The target is the epsilon subunit of DNA polymerase III from Bifidobacterium, or possibly one domain of it.

Target sequence: MQQLPNDYVVLDLETTGISWYRDTIIEFGAVRVRDRKPVATFQQLVNPMRPLHWRITQLTGITNDMLSPAPDLDDVLPAFLDWCGDDTLIGHNINRFDIKFIDIAAARLLNRHVPNRVIDTLDMSRAMFPAERHHRLVDLIQRFDIADVEEHRALADAEQTRMCFEWMRDHAADVTALSSTQSNVNDM

Starting minibinder, 68 residues: MIEFNGDFSDEDLDELADLVYFAVKSGADVSGIDWEKVFSNPDVVEYYRESFPSPEEAIAFIKREFGQ

The two are predicted to dock like this:
Amino acid sequence: MQQLPNDYVVLDLETTGISWYRDTIIEFGAVRVRDRKPVATFQQLVNPMRPLHWRITQLTGITNDMLSPAPDLDDVLPAFLDWCGDDTLIGHNINRFDIKFIDIAAARLLNRHVPNRVIDTLDMSRAMFPAERHHRLVDLIQRFDIADVEEHRALADAEQTRMCFEWMRDHAADVTALSSTQSNVNDM
Amino acid sequence: MIEFNGDFSDEDLDELADLVYFAVKSGADVSGIDWEKVFSNPDVVEYYRESFPSPEEAIAFIKREFGQ
């Protein structure tokens, strides 16, 4: 990872749970950025083809009534991947969460690989603020004076992640250090 | 860090379930959580039944993928 991109897609997902093997995506939210400016958005609910647990509804505001008319993942996933194209994908904890769901779904449903470069704002925050213990998205938006709370909806959280990414780019002494996305560091 | 001091209310159980999903998704530091104690609660086990075949597999997954 050498340089931070000026053209990218920042994304966030909502899911039925934490297992990319047995859970599924229920919302995509993403912002396409060109020349460091947001130019388009992608927002889509996904019918998981089963009832959503009430705890996810409490956290996200996403209801079964909202999901029942939505397209299923077979339809949404290829449209989303085509929309992303070859862009670098940016997200908060994307290496350990979102990309896992996307990779497994793409392989299973579409027989496709997702070769896009990935940058994780969690890793950027850990590199820039090694003395801080807390690097959740809510910690970053508060620390950078962007907002007080997360929205827990995919597009809104993707936009907050974009703002965090750009803040860290603008305030970093060495932007190449922020490009580190190595997920195999055992002492993190 | 969550500490467990005995009886849990419905709000305590809800907080634990939300904490697991939120903590994992957000990249929170979960290294201090006593997952065996969390998954000793049958309401937590039932909440995660669709995601994992057993509490032991849930705990192993969380520790492997999100513990560091």

The site spans loops, helices and strands. It includes the target's loop around Ile18 and Trp20, a helix bearing Arg55, Ile56 and Leu59, the acidic strand residues Asp12 and Glu14, and the loop residues Arg136, Glu150 and His152. All structures and outcomes here come from predicting complexes and scoring their interfaces, not from measurement.

## Variant 1

Q: What does Tyr47Phe/Tyr48Phe, in the binder's third helix, do to the starting design?

A: The modelled interface improves. Phe47 keeps tyrosine's contacts with target His53 and Arg55 and adds Ile56, while position 48, previously without a steady partner, reaches target Ile18. Shedding the hydroxyls plausibly suits these nonpolar isoleucines, though neither mutation is tested alone. This design becomes the baseline.

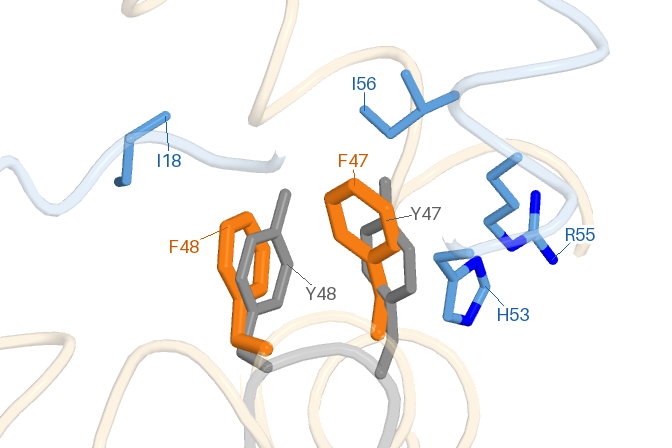
Tyr47Phe/Tyr48Phe, with old side chains gray, new ones orange, and target Ile18, His53, Arg55 and Ile56 blue. Each close-up shows one of several predicted models, with close polar atoms joined by dashes; the discussion ignores those that don't recur across predictions.

## Variant 2

Q: How does Phe22Tyr/Phe47Leu compare with that baseline?

A: It is inferior by the score and is dropped. In the first helix, Tyr22 still lies against target Glu150 and His152 and adds a hydrogen bond to Glu150. The smaller Leu47 loses target Ile56, and binder Glu46 loses its hydrogen bond to target His53. These losses may outweigh the gain.

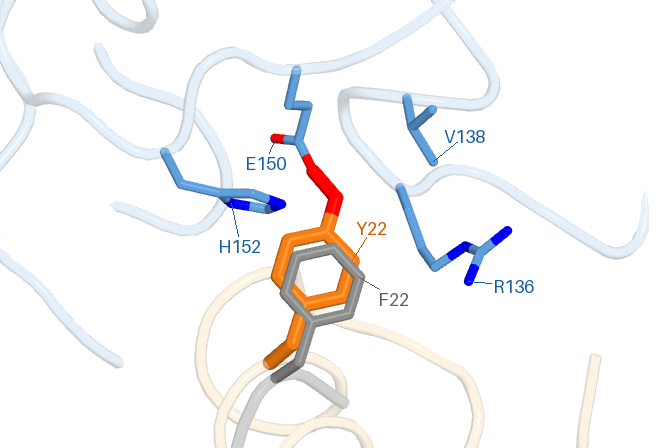
Phe22Tyr beside target Arg136, Glu150 and His152.

## Variant 3

Q: What happens with Ser51Tyr/Phe66Glu?

A: The pair is predicted to be very harmful. In the baseline, Ser51 in the third helix hydrogen-bonds to target Asp23, and Phe66 in the fourth rests against target Trp20, Arg96 and Phe97. The variant cannot be placed reliably, so its contacts are unknown. Crowding at 51 and a charge replacing the ring at 66 are both possible causes.

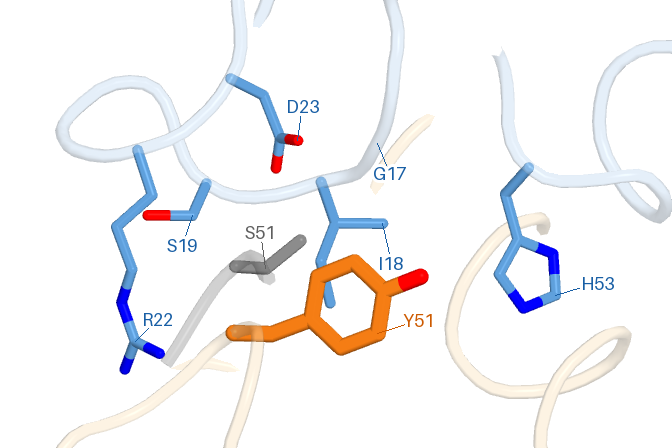
Ser51Tyr with target Ser19, Arg22 and Asp23.

## Variant 4

Q: How does Glu50Trp/Ser51Tyr fare?

A: The modelled interaction gets much weaker. Binder Glu50 only grazes the target, whereas Trp50 meets its Pro51 and His53. Tyr51 presses against target Thr16, Arg22, Asp23 and Arg50 but lacks serine's hydrogen bond to Asp23. Two large setbacks share Tyr51, suggesting that this spot is poorly suited to a bulky ring.

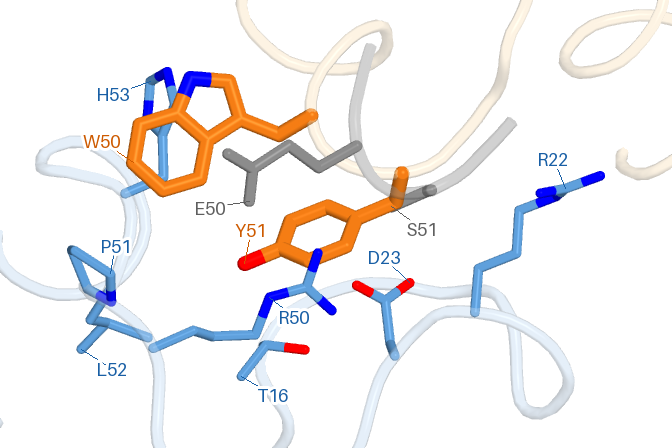
Glu50Trp/Ser51Tyr among target Arg22, Asp23, Pro51 and His53.

## Variant 5

Q: What is the effect of Phe22Tyr/Glu50Gly?

A: It is predicted to be harmless but no advance, so the baseline stays. Tyr22 gains contact with target Arg136 and a hydrogen bond to Glu150, while Gly50, like the glutamate, hardly engages the target. Both effects may be small, or glycine's low helix propensity may cancel a gain.

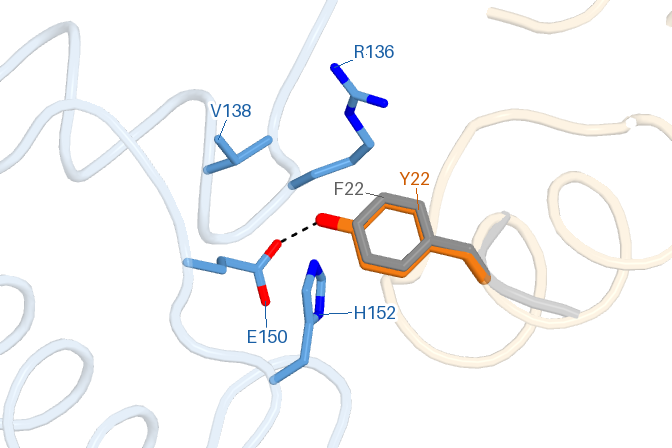
Phe22Tyr near target Arg136, Val138, Glu150 and His152.

## Variant 6

Q: What comes of Tyr21Ile/Asp29Met?

A: The modelled interface deteriorates. Tyr21, in the binder's first helix, covers target Gly17, Ile18, Ile56 and Leu59 and hydrogen-bonds to Thr15; isoleucine retains only Ile18. Loop position 29 merely brushes target Arg133 either way, so the missing ring is the likelier cause.

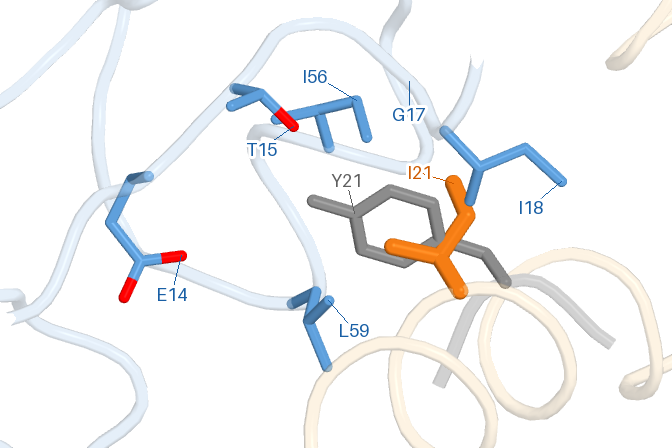
Tyr21Ile with target Thr15, Gly17, Ile18, Ile56 and Leu59.

## Variant 7

Q: Where does Tyr21Phe/Phe22Tyr stand against the baseline?

A: It is superior by the score and becomes the new baseline, retaining Phe47 and Phe48. Phe21 gives up the hydrogen bond to target Thr15 but preserves the ring's packing. Tyr22 again bonds to target Glu150 and touches Arg136, and binder Asp43 gains a salt bridge to target Arg55. Since Tyr22 brings no net gain in earlier pairings, a fully nonpolar ring at 21 may be what helps, or the two may act together.

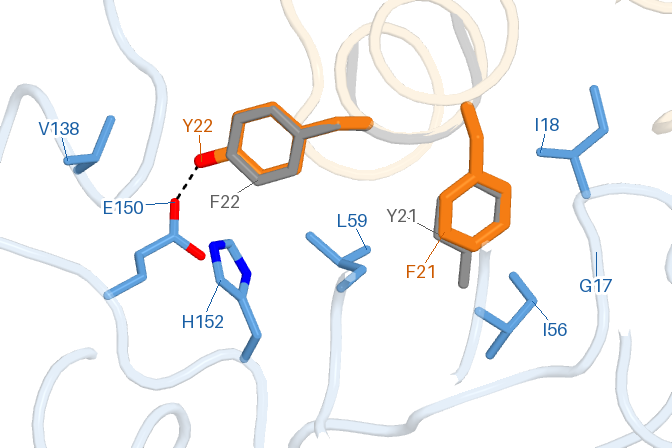
Tyr21Phe/Phe22Tyr with target Ile18, Ile56, Leu59, Glu150 and His152.

## Variant 8

Q: What does Ala17Ser/Phe61Leu do?

A: The modelled interface deteriorates sharply. Phe61, in the binder's fourth helix, spans target Ile18, Ser19, Trp20 and Tyr21, whereas leucine just skims Trp20. Ser17 in the first helix touches target Arg55 as alanine does, but the binder's Asp43 bridge disappears. Uncovering the target loop is a likely cost, though serine may contribute.

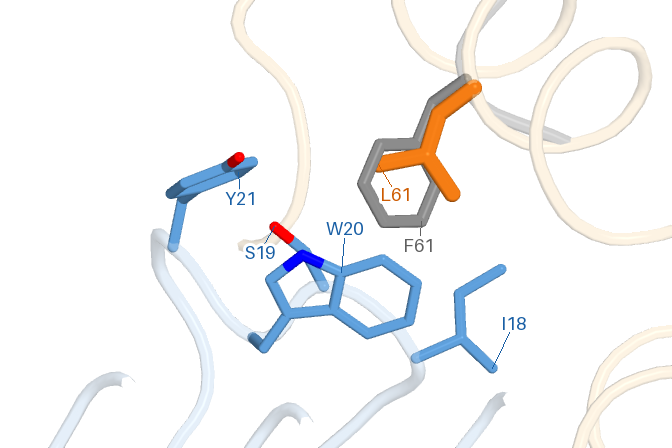
Phe61Leu beside target Ile18, Ser19, Trp20 and Tyr21.

## Variant 9

Q: How does the design respond to Glu3Thr/Lys25Leu?

A: Its modelled interaction gets weaker. Binder position 3, in a loop, has no lasting contact before or after. Leu25 in the first helix stays against target Phe97 but cannot make lysine's salt bridge to Glu14 or hydrogen bond to the Leu13 backbone. The binder's Asp43 bridge also goes. These polar losses could matter, but the pairing leaves the cause open.

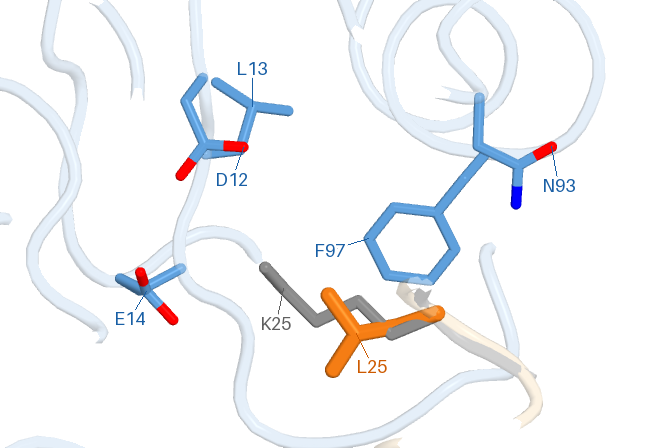
Lys25Leu near target Leu13, Glu14, Asn93 and Phe97.

## Variant 10

Q: What if Phe21Tyr/Phe47Tyr restores two of the starting tyrosines?

A: The reversal is predicted to be harmful. Tyr21 adds hydrogen bonds to target Glu14 and Thr15, and Tyr47 keeps the same partners as phenylalanine. Burying a hydroxyl means stripping away its water, a cost the new bonds may not repay.

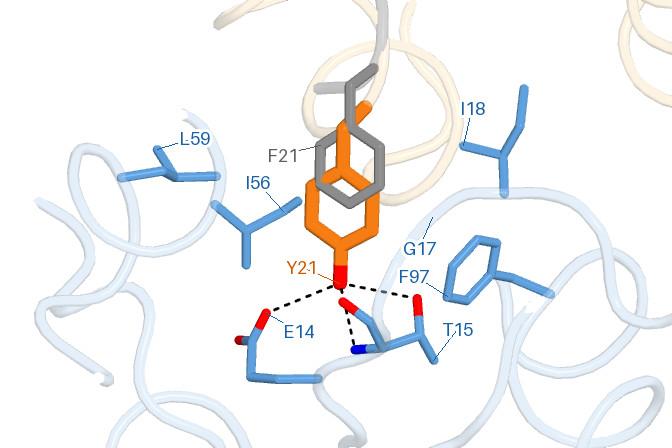
Phe21Tyr with target Glu14, Thr15, Ile18 and Ile56.

## Variant 11

Q: What follows from Lys25Arg/Ser51Gly?

A: The modelled interaction is about as strong as before, and the baseline is kept. Arg25 reproduces lysine's contacts, including the salt bridge to target Glu14, as befits another long cation. Gly51 loses hydrogen bonds to target Arg22 and Asp23, perhaps offset by a new salt bridge from binder Glu50 to target Arg50.

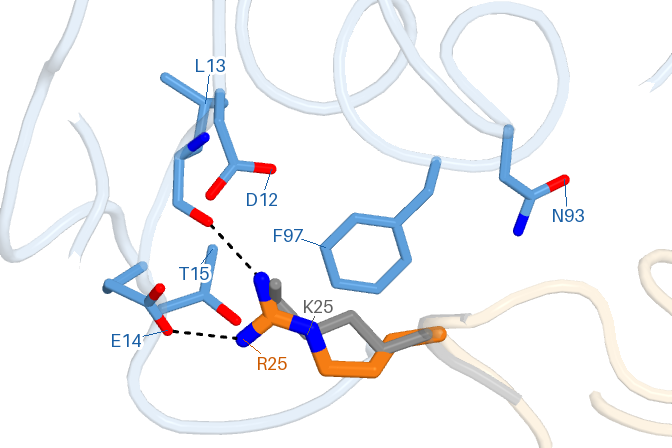
Lys25Arg beside target Leu13, Glu14, Asn93 and Phe97.

## Variant 12

Q: How does Asn5Asp/Glu50Ile turn out?

A: By the score it is inferior. Loop residue Asp5 makes a backbone hydrogen bond to target Arg133, which asparagine scarcely reaches. Ile50 trades a backbone hydrogen bond to target Arg22 for contact with His53, and the binder's Asp43 bridge is lost. A greasy side chain may be ill suited to this arginine-rich edge.

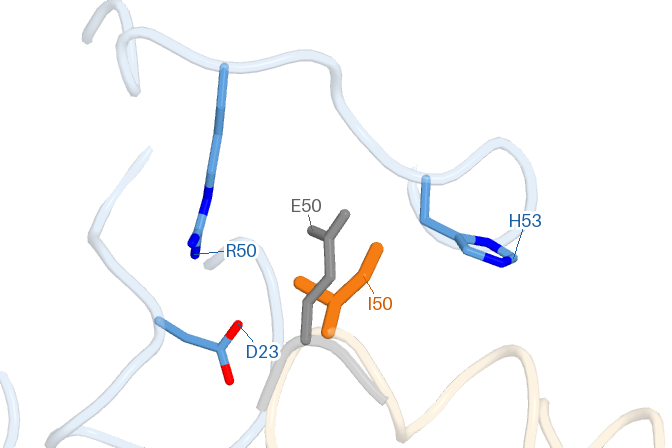
Glu50Ile with target Asp23, Arg50 and His53.

## Variant 13

Q: What about Phe47Tyr/Glu50Asp?

A: The modelled interaction weakens. Both positions keep their partners, and only the bridge from binder Asp43 to target Arg55 disappears, so the contacts explain little. Together with variant 10, this hints that a hydroxyl at 47 is unwelcome.

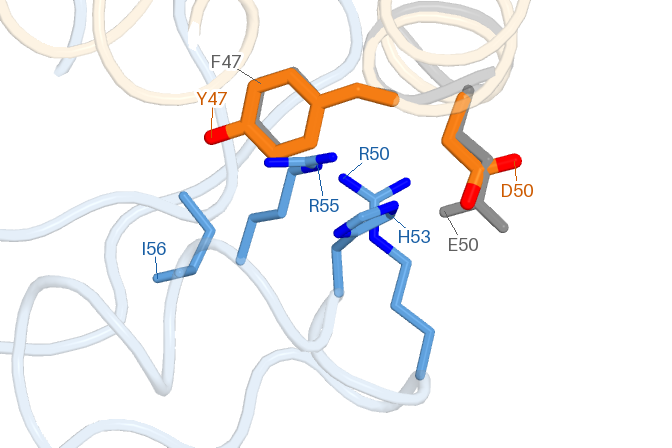
Phe47Tyr/Glu50Asp near target Arg50, His53, Arg55 and Ile56.

## Variant 14

Q: What results from Glu3Tyr/Phe47His?

A: These mutations are predicted to be harmful. Binder position 3 still finds no steady partner. His47 holds target His53 and Arg55 but lets go of Ile56, and the binder's Asp43 bridge breaks. A smaller, more polar ring probably matches that isoleucine less well.

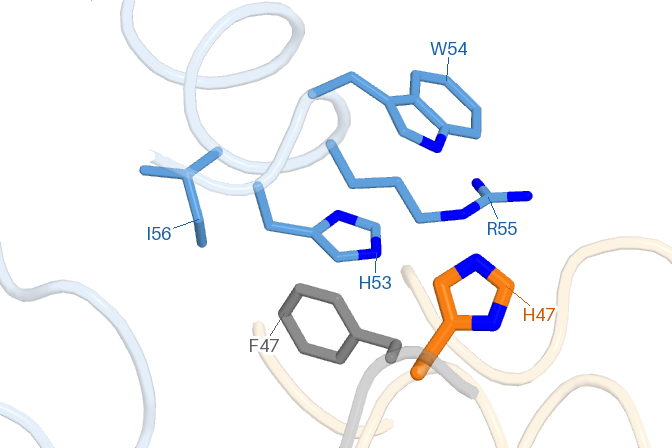
Phe47His beside target His53, Arg55 and Ile56.

## Variant 15

Q: How does Ala17Leu/Glu65Pro compare?

A: It is far inferior by the score. Leu17 still touches target Arg55, but that arginine gains binder Asp14 as a salt-bridge partner and loses Asp43. In the fourth helix, both position 65 and Phe66 lose target Trp20. Proline may distort that helix, though the larger residue at 17 could share the blame.

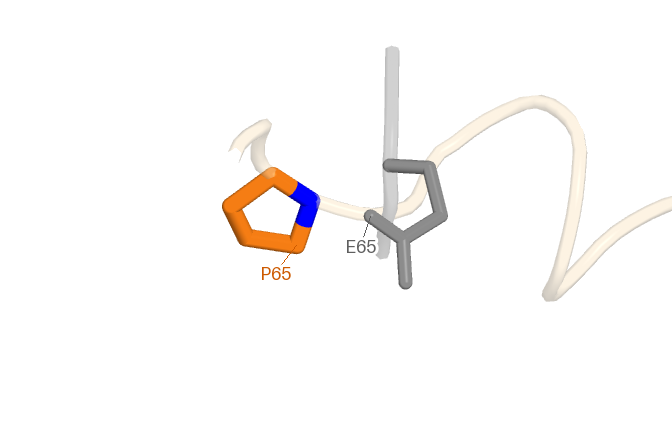
Glu65Pro, with the old binder laid onto the new pose and no target residue near enough to draw.

## Variant 16

Q: What does Tyr22Val/Lys25Ile bring?

A: It is about level by the score and is not carried forward. Val22 leaves target Arg136, Glu150 and His152 for Leu59. Ile25 keeps target Asn93 and Phe97 but loses Leu13 and Glu14. New nonpolar packing may compensate, and the result suggests that losing lysine's polar contacts need not be the whole story in variant 9.

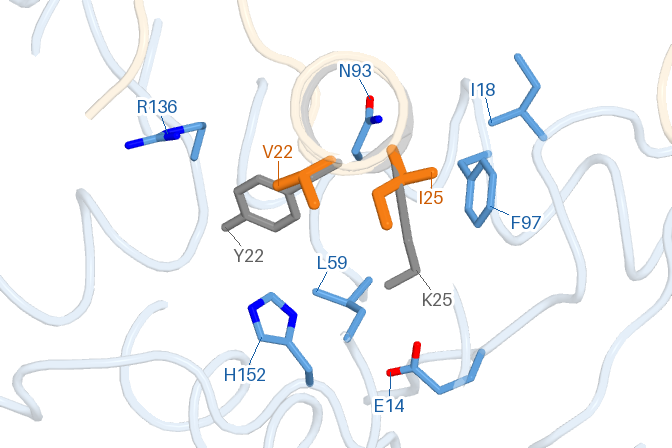
Tyr22Val/Lys25Ile among target Glu14, Leu59, Phe97, Arg136 and His152.

## The resulting design

The best design is variant 7, which carries Tyr21Phe/Phe22Tyr/Tyr47Phe/Tyr48Phe. It is far superior to the start by the score, and its interface is predicted with confidence.

Final sequence: MIEFNGDFSDEDLDELADLVFYAVKSGADVSGIDWEKVFSNPDVVEFFRESFPSPEEAIAFIKREFGQ

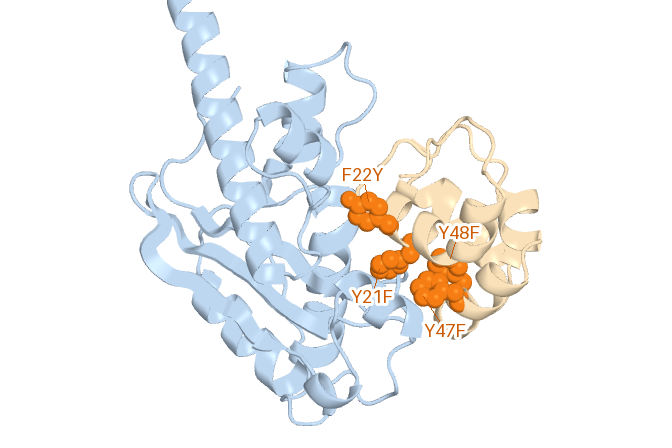
The final complex, with the target pale blue, the binder pale orange and the mutated side chains as orange spheres.

The predictions favor aromatic, nonpolar coverage of the target's Ile18 loop and Ile56 helix: phenylalanine at binder positions 21, 47 and 48, with Phe61 and Phe66 kept against target Trp20. Around this core, binder Asp18 and Asp43 pair with target Arg55, Tyr22 bonds to target Glu150, and lysine or arginine at 25 meets target Glu14, although valine at 22 with isoleucine at 25 does about as well. Small residues appear to suit binder positions 17 (alanine) and 51 (serine or glycine).

Because every variant pairs two mutations, preferences at single positions remain inferences. With that caution, the predictions argue against smaller or hydroxyl-bearing side chains at 21 and 47, a bulky ring at 51, large nonpolar residues at 50, removing the rings at 61 or 66, and proline at 65. Extra hydrogen bonds or contacts alone do not ensure a better modelled interface.